The target is the energy transducer TonB from Betaproteobacteria.

Target sequence: MVDPSKCGKPPYPSASQRNEEEGVVTLAFLIGVDGTVLDAKVQKSSGYPELDKAARDGLSLCKFKPATVDGAPEQSWTKMQYVWKLQ

Starting binder sequence: DNKSEVEEFELSVDREGGRVLLSVRILLKKPNGKLRWEIVGFIMSDSPEEAEKVLEDMKKELEEEEELRPVAEKIIEKFKKIIKEQ

Folding the sequences together gives this model.
């Protein structure tokens, strides 16, 4: 699974914060056999490109459990949703 | 015979400093008989309340895959139960 203490928390983009932009971005990550993110796509936009980019770039630093077939790790695409919410 | 079937699923809910990390892995039996573990859903939020709202979207996405449809509601119900126990 993902280790929360080692999963980068993307900073809120300053312009988005000033403009009070919020939303949920859906990302597709290609997870390598060692659990690293090899590729990242915005599958469904939050509605705000800067929020999408910040989440994609920041969360690409996380480690994930890779897919396995009979115990052998494989590359796979997975989805991730990140919630941008102002306090 | 011709379809993957869900054999098991594993949920994870992590909290740290008010942040919620939800993930689900499933064990699929492929048509060729091989067993595959894979992540099929993942949510990160600063708020348990907002994460719970996103679970309905996750349910819909799981239900779009024929192999996952039979277990989608059960997965979401278990996430909600775990979140409420905190």
């Amino acid at each position: 699974m993902v280790d929360p203490s080692k999963c980068g928390k993307p900073p809120y983009p300053s312009a988005s914060q000033r403009n009070e932009e919020e939303g949920v971005v859906t990302l597709a990550f290609l997870i390598g056999v060692d659990g690293t993110v090899l590729d990242a796509k915005v599958q469904k936009s939050s509605g705000y490109p800067e929020l999408d980019k910040a989440a994609r770039d920041g969360l690409s630093l996380c480690k994930f459990k890779p897919a396995t077939v009979d115990g052998a790790p494989e590359q796979s695409w997975t989805k991730m949703q990140y919630v941008w919410k102002l306090q | 015979d011709n379809k993957s079937e869900v054999e098991e699923f594993e949920l994870s809910v992590d909290r740290e400093g008010g942040r919620v990390l939800l993930s689900v892995r499933i064990l699929l039996k492929k048509p060729n008989g091989k067993l595959r573990w894979e992540i099929v859903g993942f949510i990160m939020s600063d708020s348990p309340e907002e994460a719970e709202k996103v679970l309905e979207d996750m349910k819909k996405e799981l239900e779009e895959e024929e192999e996952l449809r039979p277990v989608a509601e059960k997965i979401i119900e278990k996430f909600k139960k775990i979140i409420k126990e905190q």

All structures and binding effects described here come from computational prediction, and none has been measured.

In the first trial, the complex formed with the binder bearing L21D+I39V is likely tighter than the starting one. On the binder's second strand, L21 rests against target V2 and P4, whereas the aspartate only grazes V2. On the third strand, V39 still touches target T78 but gives up the isoleucine's F64 contact and backbone hydrogen bond. Binder R19 gains contact with target K9, though these shifts hardly explain the improvement. The double mutant becomes the current lead.

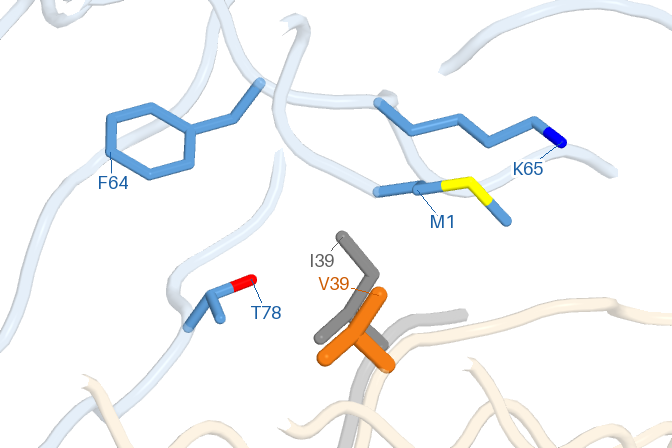
I39V is shown near target M1, F64, K65 and T78, with the old side chain gray, the new one orange and target residues blue. Each close-up shows one of several predicted models, with close polar atoms joined by dashes; the discussion ignores those that don't recur across predictions.

With G17Q+F42E, the binder's predicted hold on the target is essentially unchanged. Loop position 17 skims target K9 either way. On the third strand, glutamate loses the phenylalanine's packing against target V2 and F64, but hydrogen-bonds to the backbone of M1 and V2 and keeps the main-chain pairing with Q81. The polar contacts may repay the lost hydrophobic ones. Neither mutation is kept.

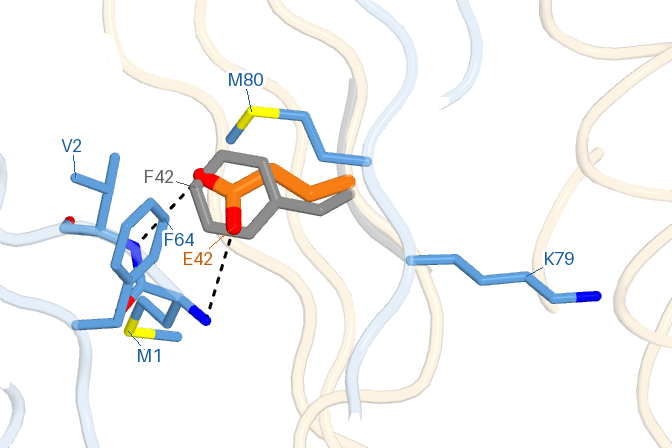
F42E is shown with target M1, V2, F64, K79 and M80.

The model suggests that R19F+D57Q leaves affinity much lower than before. From a binder loop, R19 hydrogen-bonds to the backbone of target C7 and G8. Phenylalanine lies against K9 and Y82 but has no side-chain donor to offer those carbonyls. Q57, on the first helix, adds contact with target Q81, so the lost hydrogen bonds are the more plausible cause. The pair is dropped.

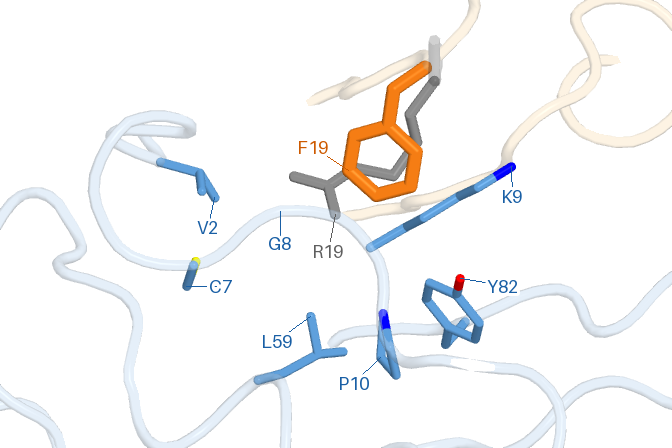
R19F is shown among target C7, G8, K9 and Y82.

Next comes D21L+V54N, and predicted binding goes down. The restored leucine regains target V2. On the first helix, asparagine trades the valine's packing against target V24 and Q81 for a hydrogen bond to Q81. Putting an amide beside a hydrophobic patch may cost more in desolvation than that bond returns. The current lead stays.

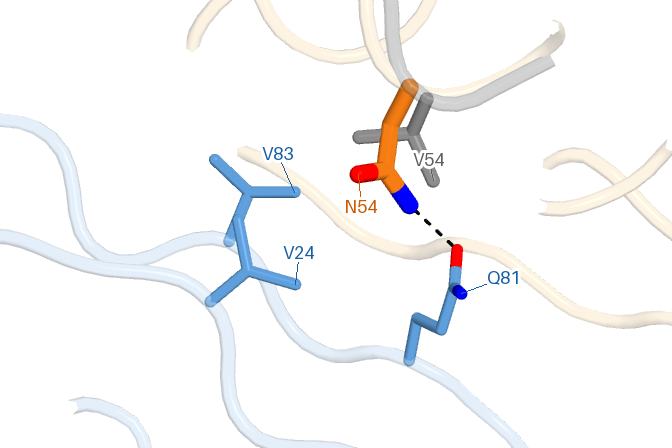
V54N is shown facing target V24, Q81 and V83.

Against the current lead, D14E+K34A likely ties on binding. Position 14, on the first strand, loses touch with target P4, and alanine on the third strand scarcely reaches V69 and D70, which the lysine lay against. These side-chain contacts appear dispensable, but the mutations are not adopted.

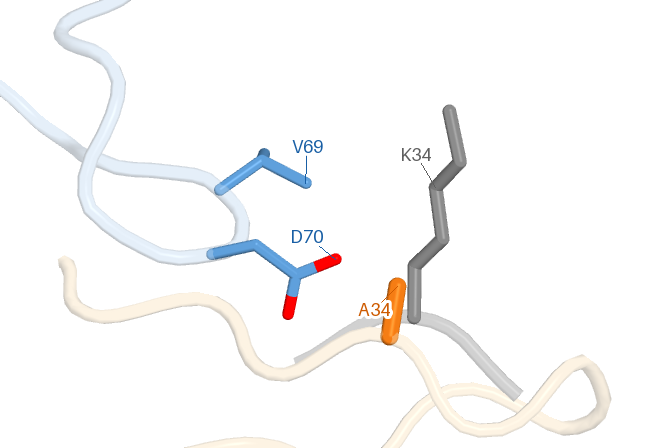
K34A is shown beside target V69 and D70.

The complex with the binder bearing E16Q+D21G+E38D is likely far looser than with the current lead. The contacts offer little explanation, since all three original residues only brush the target, at P4, V2 and A67 respectively, and their replacements do no more. Glycine in the second strand could weaken the binder's own sheet, but that is an inference. All three are discarded.

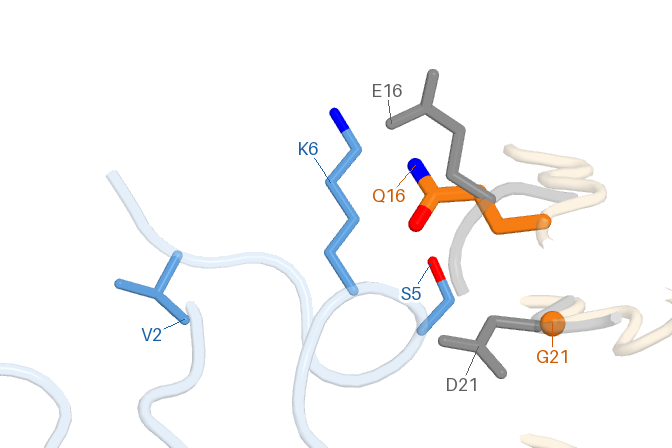
E16Q and D21G are shown near target V2, S5 and K6.

With V39I+F42P+V54I, the modelled grip loosens sharply, and the binder shifts on the target. Proline has no amide hydrogen, and position 42 no longer pairs with the backbone of target Q81. Binder G41 takes over that pairing while I39 pairs with K79, suggesting a slipped strand register. I54 moves from target V24 and Q81 to V83, and binder K34 leaves V69 and D70. Proline is the natural suspect, though it is not tested alone. The current lead is retained.

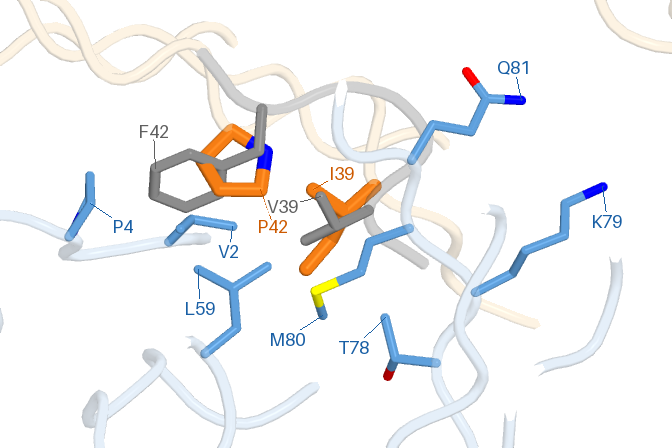
F42P and V39I are shown with target V2, P4, L59 and T78 through Q81, with the old binder laid onto the new pose.

For E5K+W37R, the model suggests higher affinity than before. Position 5, on the first strand, has no lasting target contact as either residue, and position 37 pairs with target T68 through its backbone in both forms. Binder E38 and M44 pick up target A67 and M80, while F42 loses V2. The binder's added positive charge might matter, but the direct contacts do not account for the gain. This becomes the current lead.

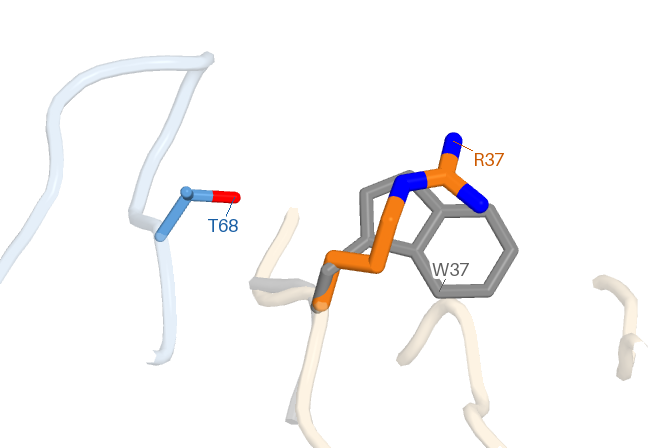
W37R is shown next to target T68.

With S45A+E50D+I83L, predicted binding goes up. Alanine on the third strand keeps the serine's contact with target V83, a nonpolar partner that should suit a methyl group. On the first helix, D50 forms a salt bridge with target K85, where the current lead's glutamate merely lies against it. Binder L83, on the second helix, stays clear of the target. Either interface change could help, and all three mutations are carried forward.

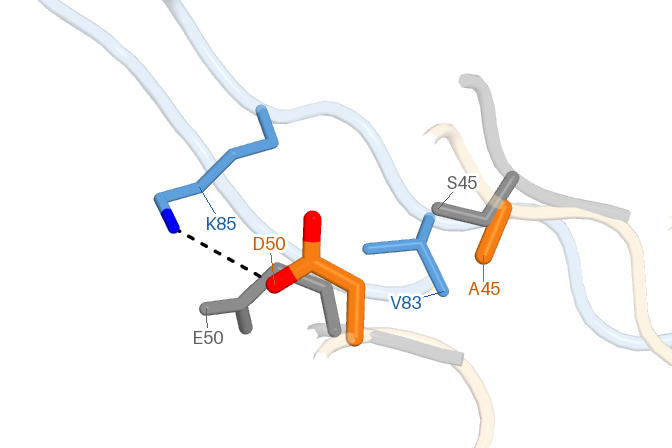
E50D and S45A are shown with target V83 and K85.

Set against the current lead, D21L+F42L likely wins on binding. L21 recovers contact with target V2. L42 keeps F64 and M80, also reaches V2, and adds backbone pairing with target K79 to that with Q81, perhaps because a smaller side chain lets the strands close up. Both mutations are kept. The result also points toward V54N as the culprit in the earlier D21L trial, although the background now differs.

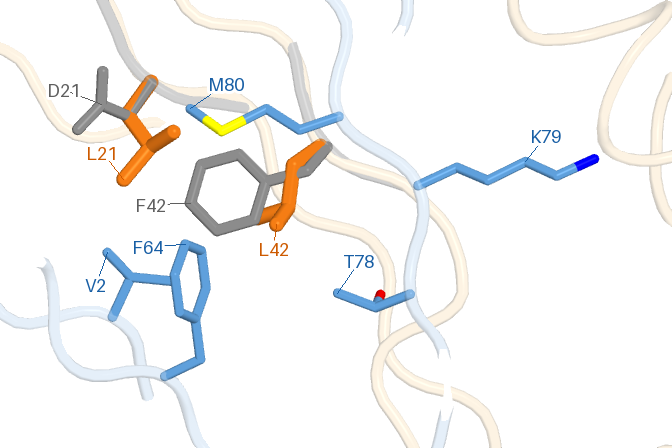
F42L and D21L are shown with target V2, F64, T78, K79 and M80.

The complex formed with E16V+K34H in the binder is likely no different in strength. Valine in the loop touches target P4 as the glutamate does. Histidine keeps the lysine's contacts with target V69 and D70 and adds a hydrogen bond to D70, to no evident benefit. Position 34 again looks tolerant, and the current lead stands.

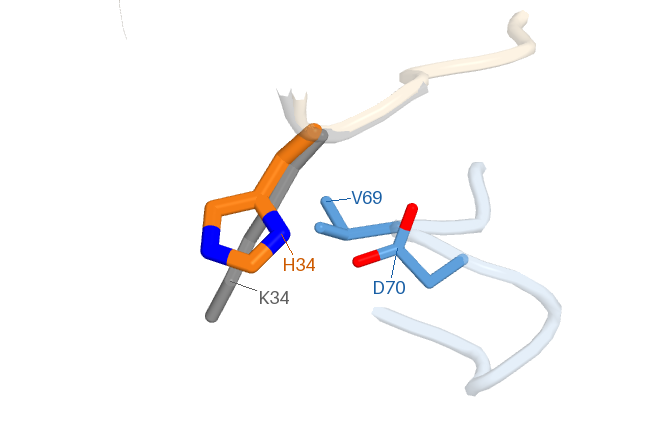
K34H is shown against target V69 and D70.

With R36T+I43H, both on the third strand, the predicted hold weakens greatly. Threonine still touches target V69 but cannot replace the arginine's salt bridge to E74. H43 gains packing and a hydrogen bond with target Q81, yet neighboring L42 loses its pairing with K79, and binder V54 leaves target V24. The missing charge pair and the disturbed strand may both contribute. Neither mutation is kept.

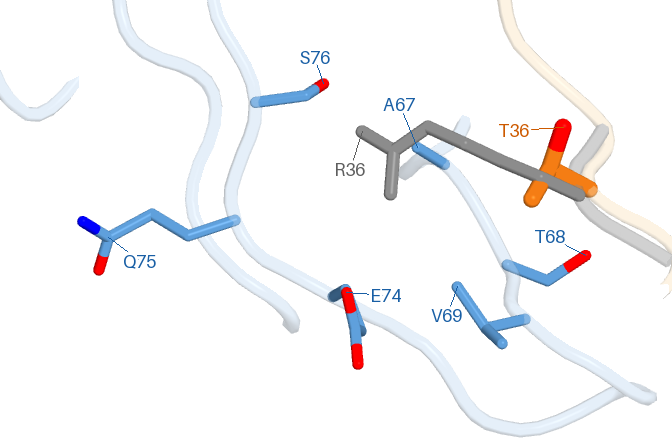
R36T is shown with the target stretches A67 to V69 and E74 to S76.

The model suggests that A45R+E61D leaves affinity far below that of the current lead. From the first helix, E61 forms a salt bridge with target K79, which aspartate, one methylene shorter, fails to make. The backbone pairing of binder L42 with K79 goes too. R45 still touches target V83 but brings bulk and charge to a nonpolar spot, so it may share the blame. The pair is set aside.

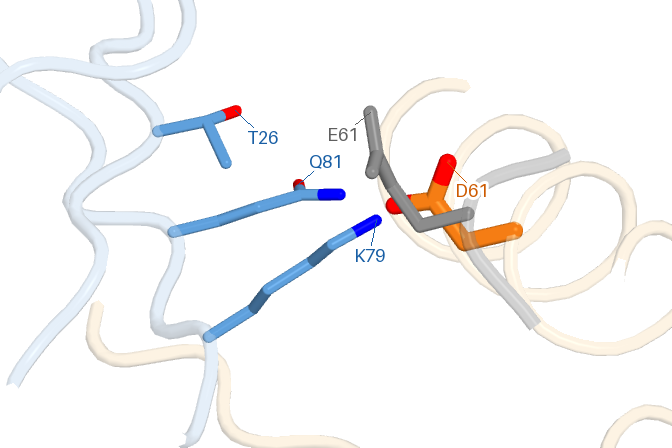
E61D is shown near target T26, K79 and Q81.

When R37Y+D50V is introduced, predicted binding stays put. Tyrosine pairs with target T68 through the backbone, just as arginine and tryptophan do. V50 gives up the salt bridge to target K85 but packs against both K85 and V83, which may be an even trade. The current lead is unchanged.

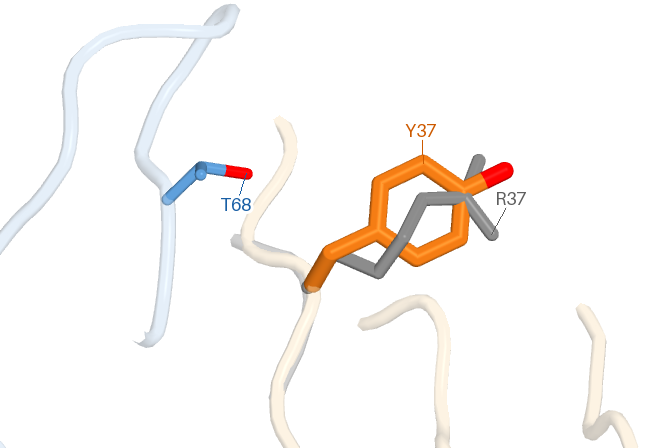
R37Y is shown beside target T68.

Against the current lead, L42G+I43Y+E61K likely loses on binding by a wide margin. Glycine preserves the pairing with target K79 and Q81 but has no side chain for V2, F64 or M80, and it makes a strand more flexible. Y43 leans on target Q81, and binder V54 loses target V24, as it does with H43. K61 abolishes the K79 salt bridge and sits near another positive charge, target K44. Any of these could hurt, and none is kept.

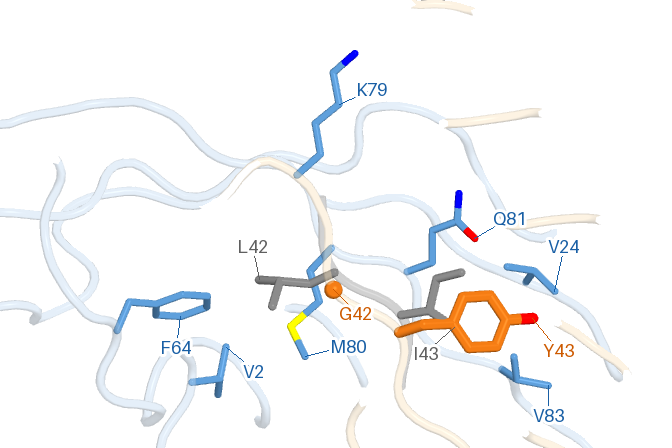
L42G and I43Y are shown with target V2, V24, F64, K79, M80, Q81 and V83.

The complex formed with the binder bearing L42A+V54A is likely tighter than with the current lead. A42 lets go of target V2 and F64 but retains M80 and both backbone pairings, while A54 only skims V24, Q81 and V83. Meanwhile binder E10 and R25 gain target M1, and L21 gains P4. Smaller side chains may let the binder settle against the target's N terminus, though neither mutation can be credited separately. Both are kept.

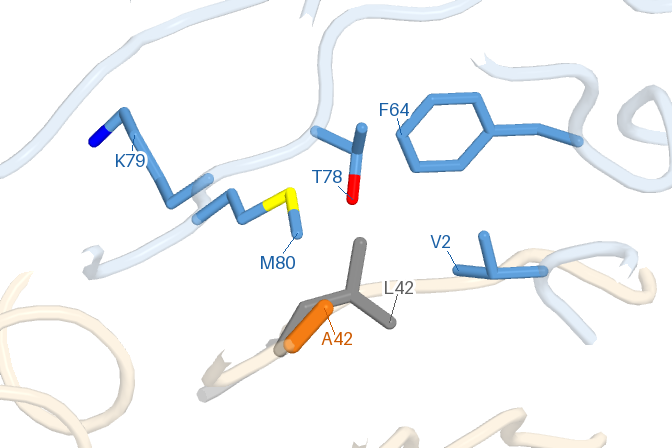
L42A is shown with target V2, F64, T78, K79 and M80.

This design is the best overall, with a confidently modelled interface and far better predicted binding than the start. It carries E5K+W37R+I39V+L42A+S45A+E50D+V54A+I83L when the steps are summed, except that position 42 begins as phenylalanine, making its net change F42A; position 21 has returned to leucine.

Final binder sequence: DNKSKVEEFELSVDREGGRVLLSVRILLKKPNGKLRREVVGAIMADSPEDAEKALEDMKKELEEEEELRPVAEKIIEKFKKILKEQ

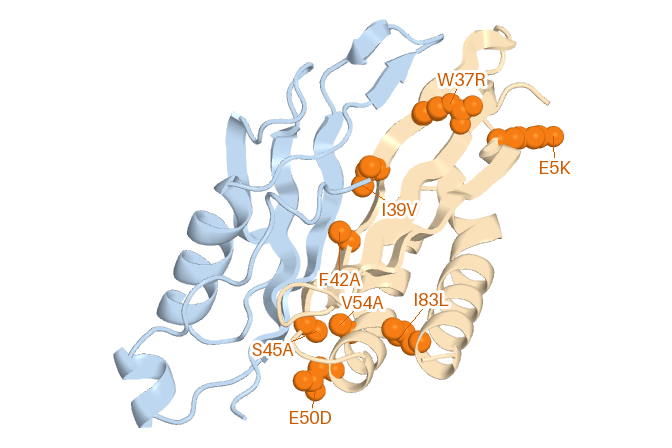
The final complex shows the target in pale blue and the binder in pale orange, with side chains that differ from the start as orange spheres.

The predictions favor a binder whose third strand pairs with the target's backbone: binder 35 and 37 with target D70 and T68, and binder 42 and 44 with target K79, Q81 and V83. Binder M44, never varied, supplies broad hydrophobic contact with target C7, L59, M80 and Y82, and L21 covers V2 and P4. Small nonpolar side chains suit binder positions 42, 45 and 54, though 42 also accepts larger ones.

Around this strand, the favored designs keep binder R19 donating hydrogen bonds to the target backbone near C7, R36 paired with target E74, and a full-length glutamate at 61 reaching target K79. Binder position 50 can meet target K85 with aspartate or valine, and positions 34 and 37 tolerate varied side chains. The predictions argue against proline or glycine at 42, glycine at 21, aromatic rings at 19 or 43, arginine at 45, asparagine or isoleucine at 54, and loss of the charge pairs at 36 and 61, with the caution that each is only seen alongside other mutations.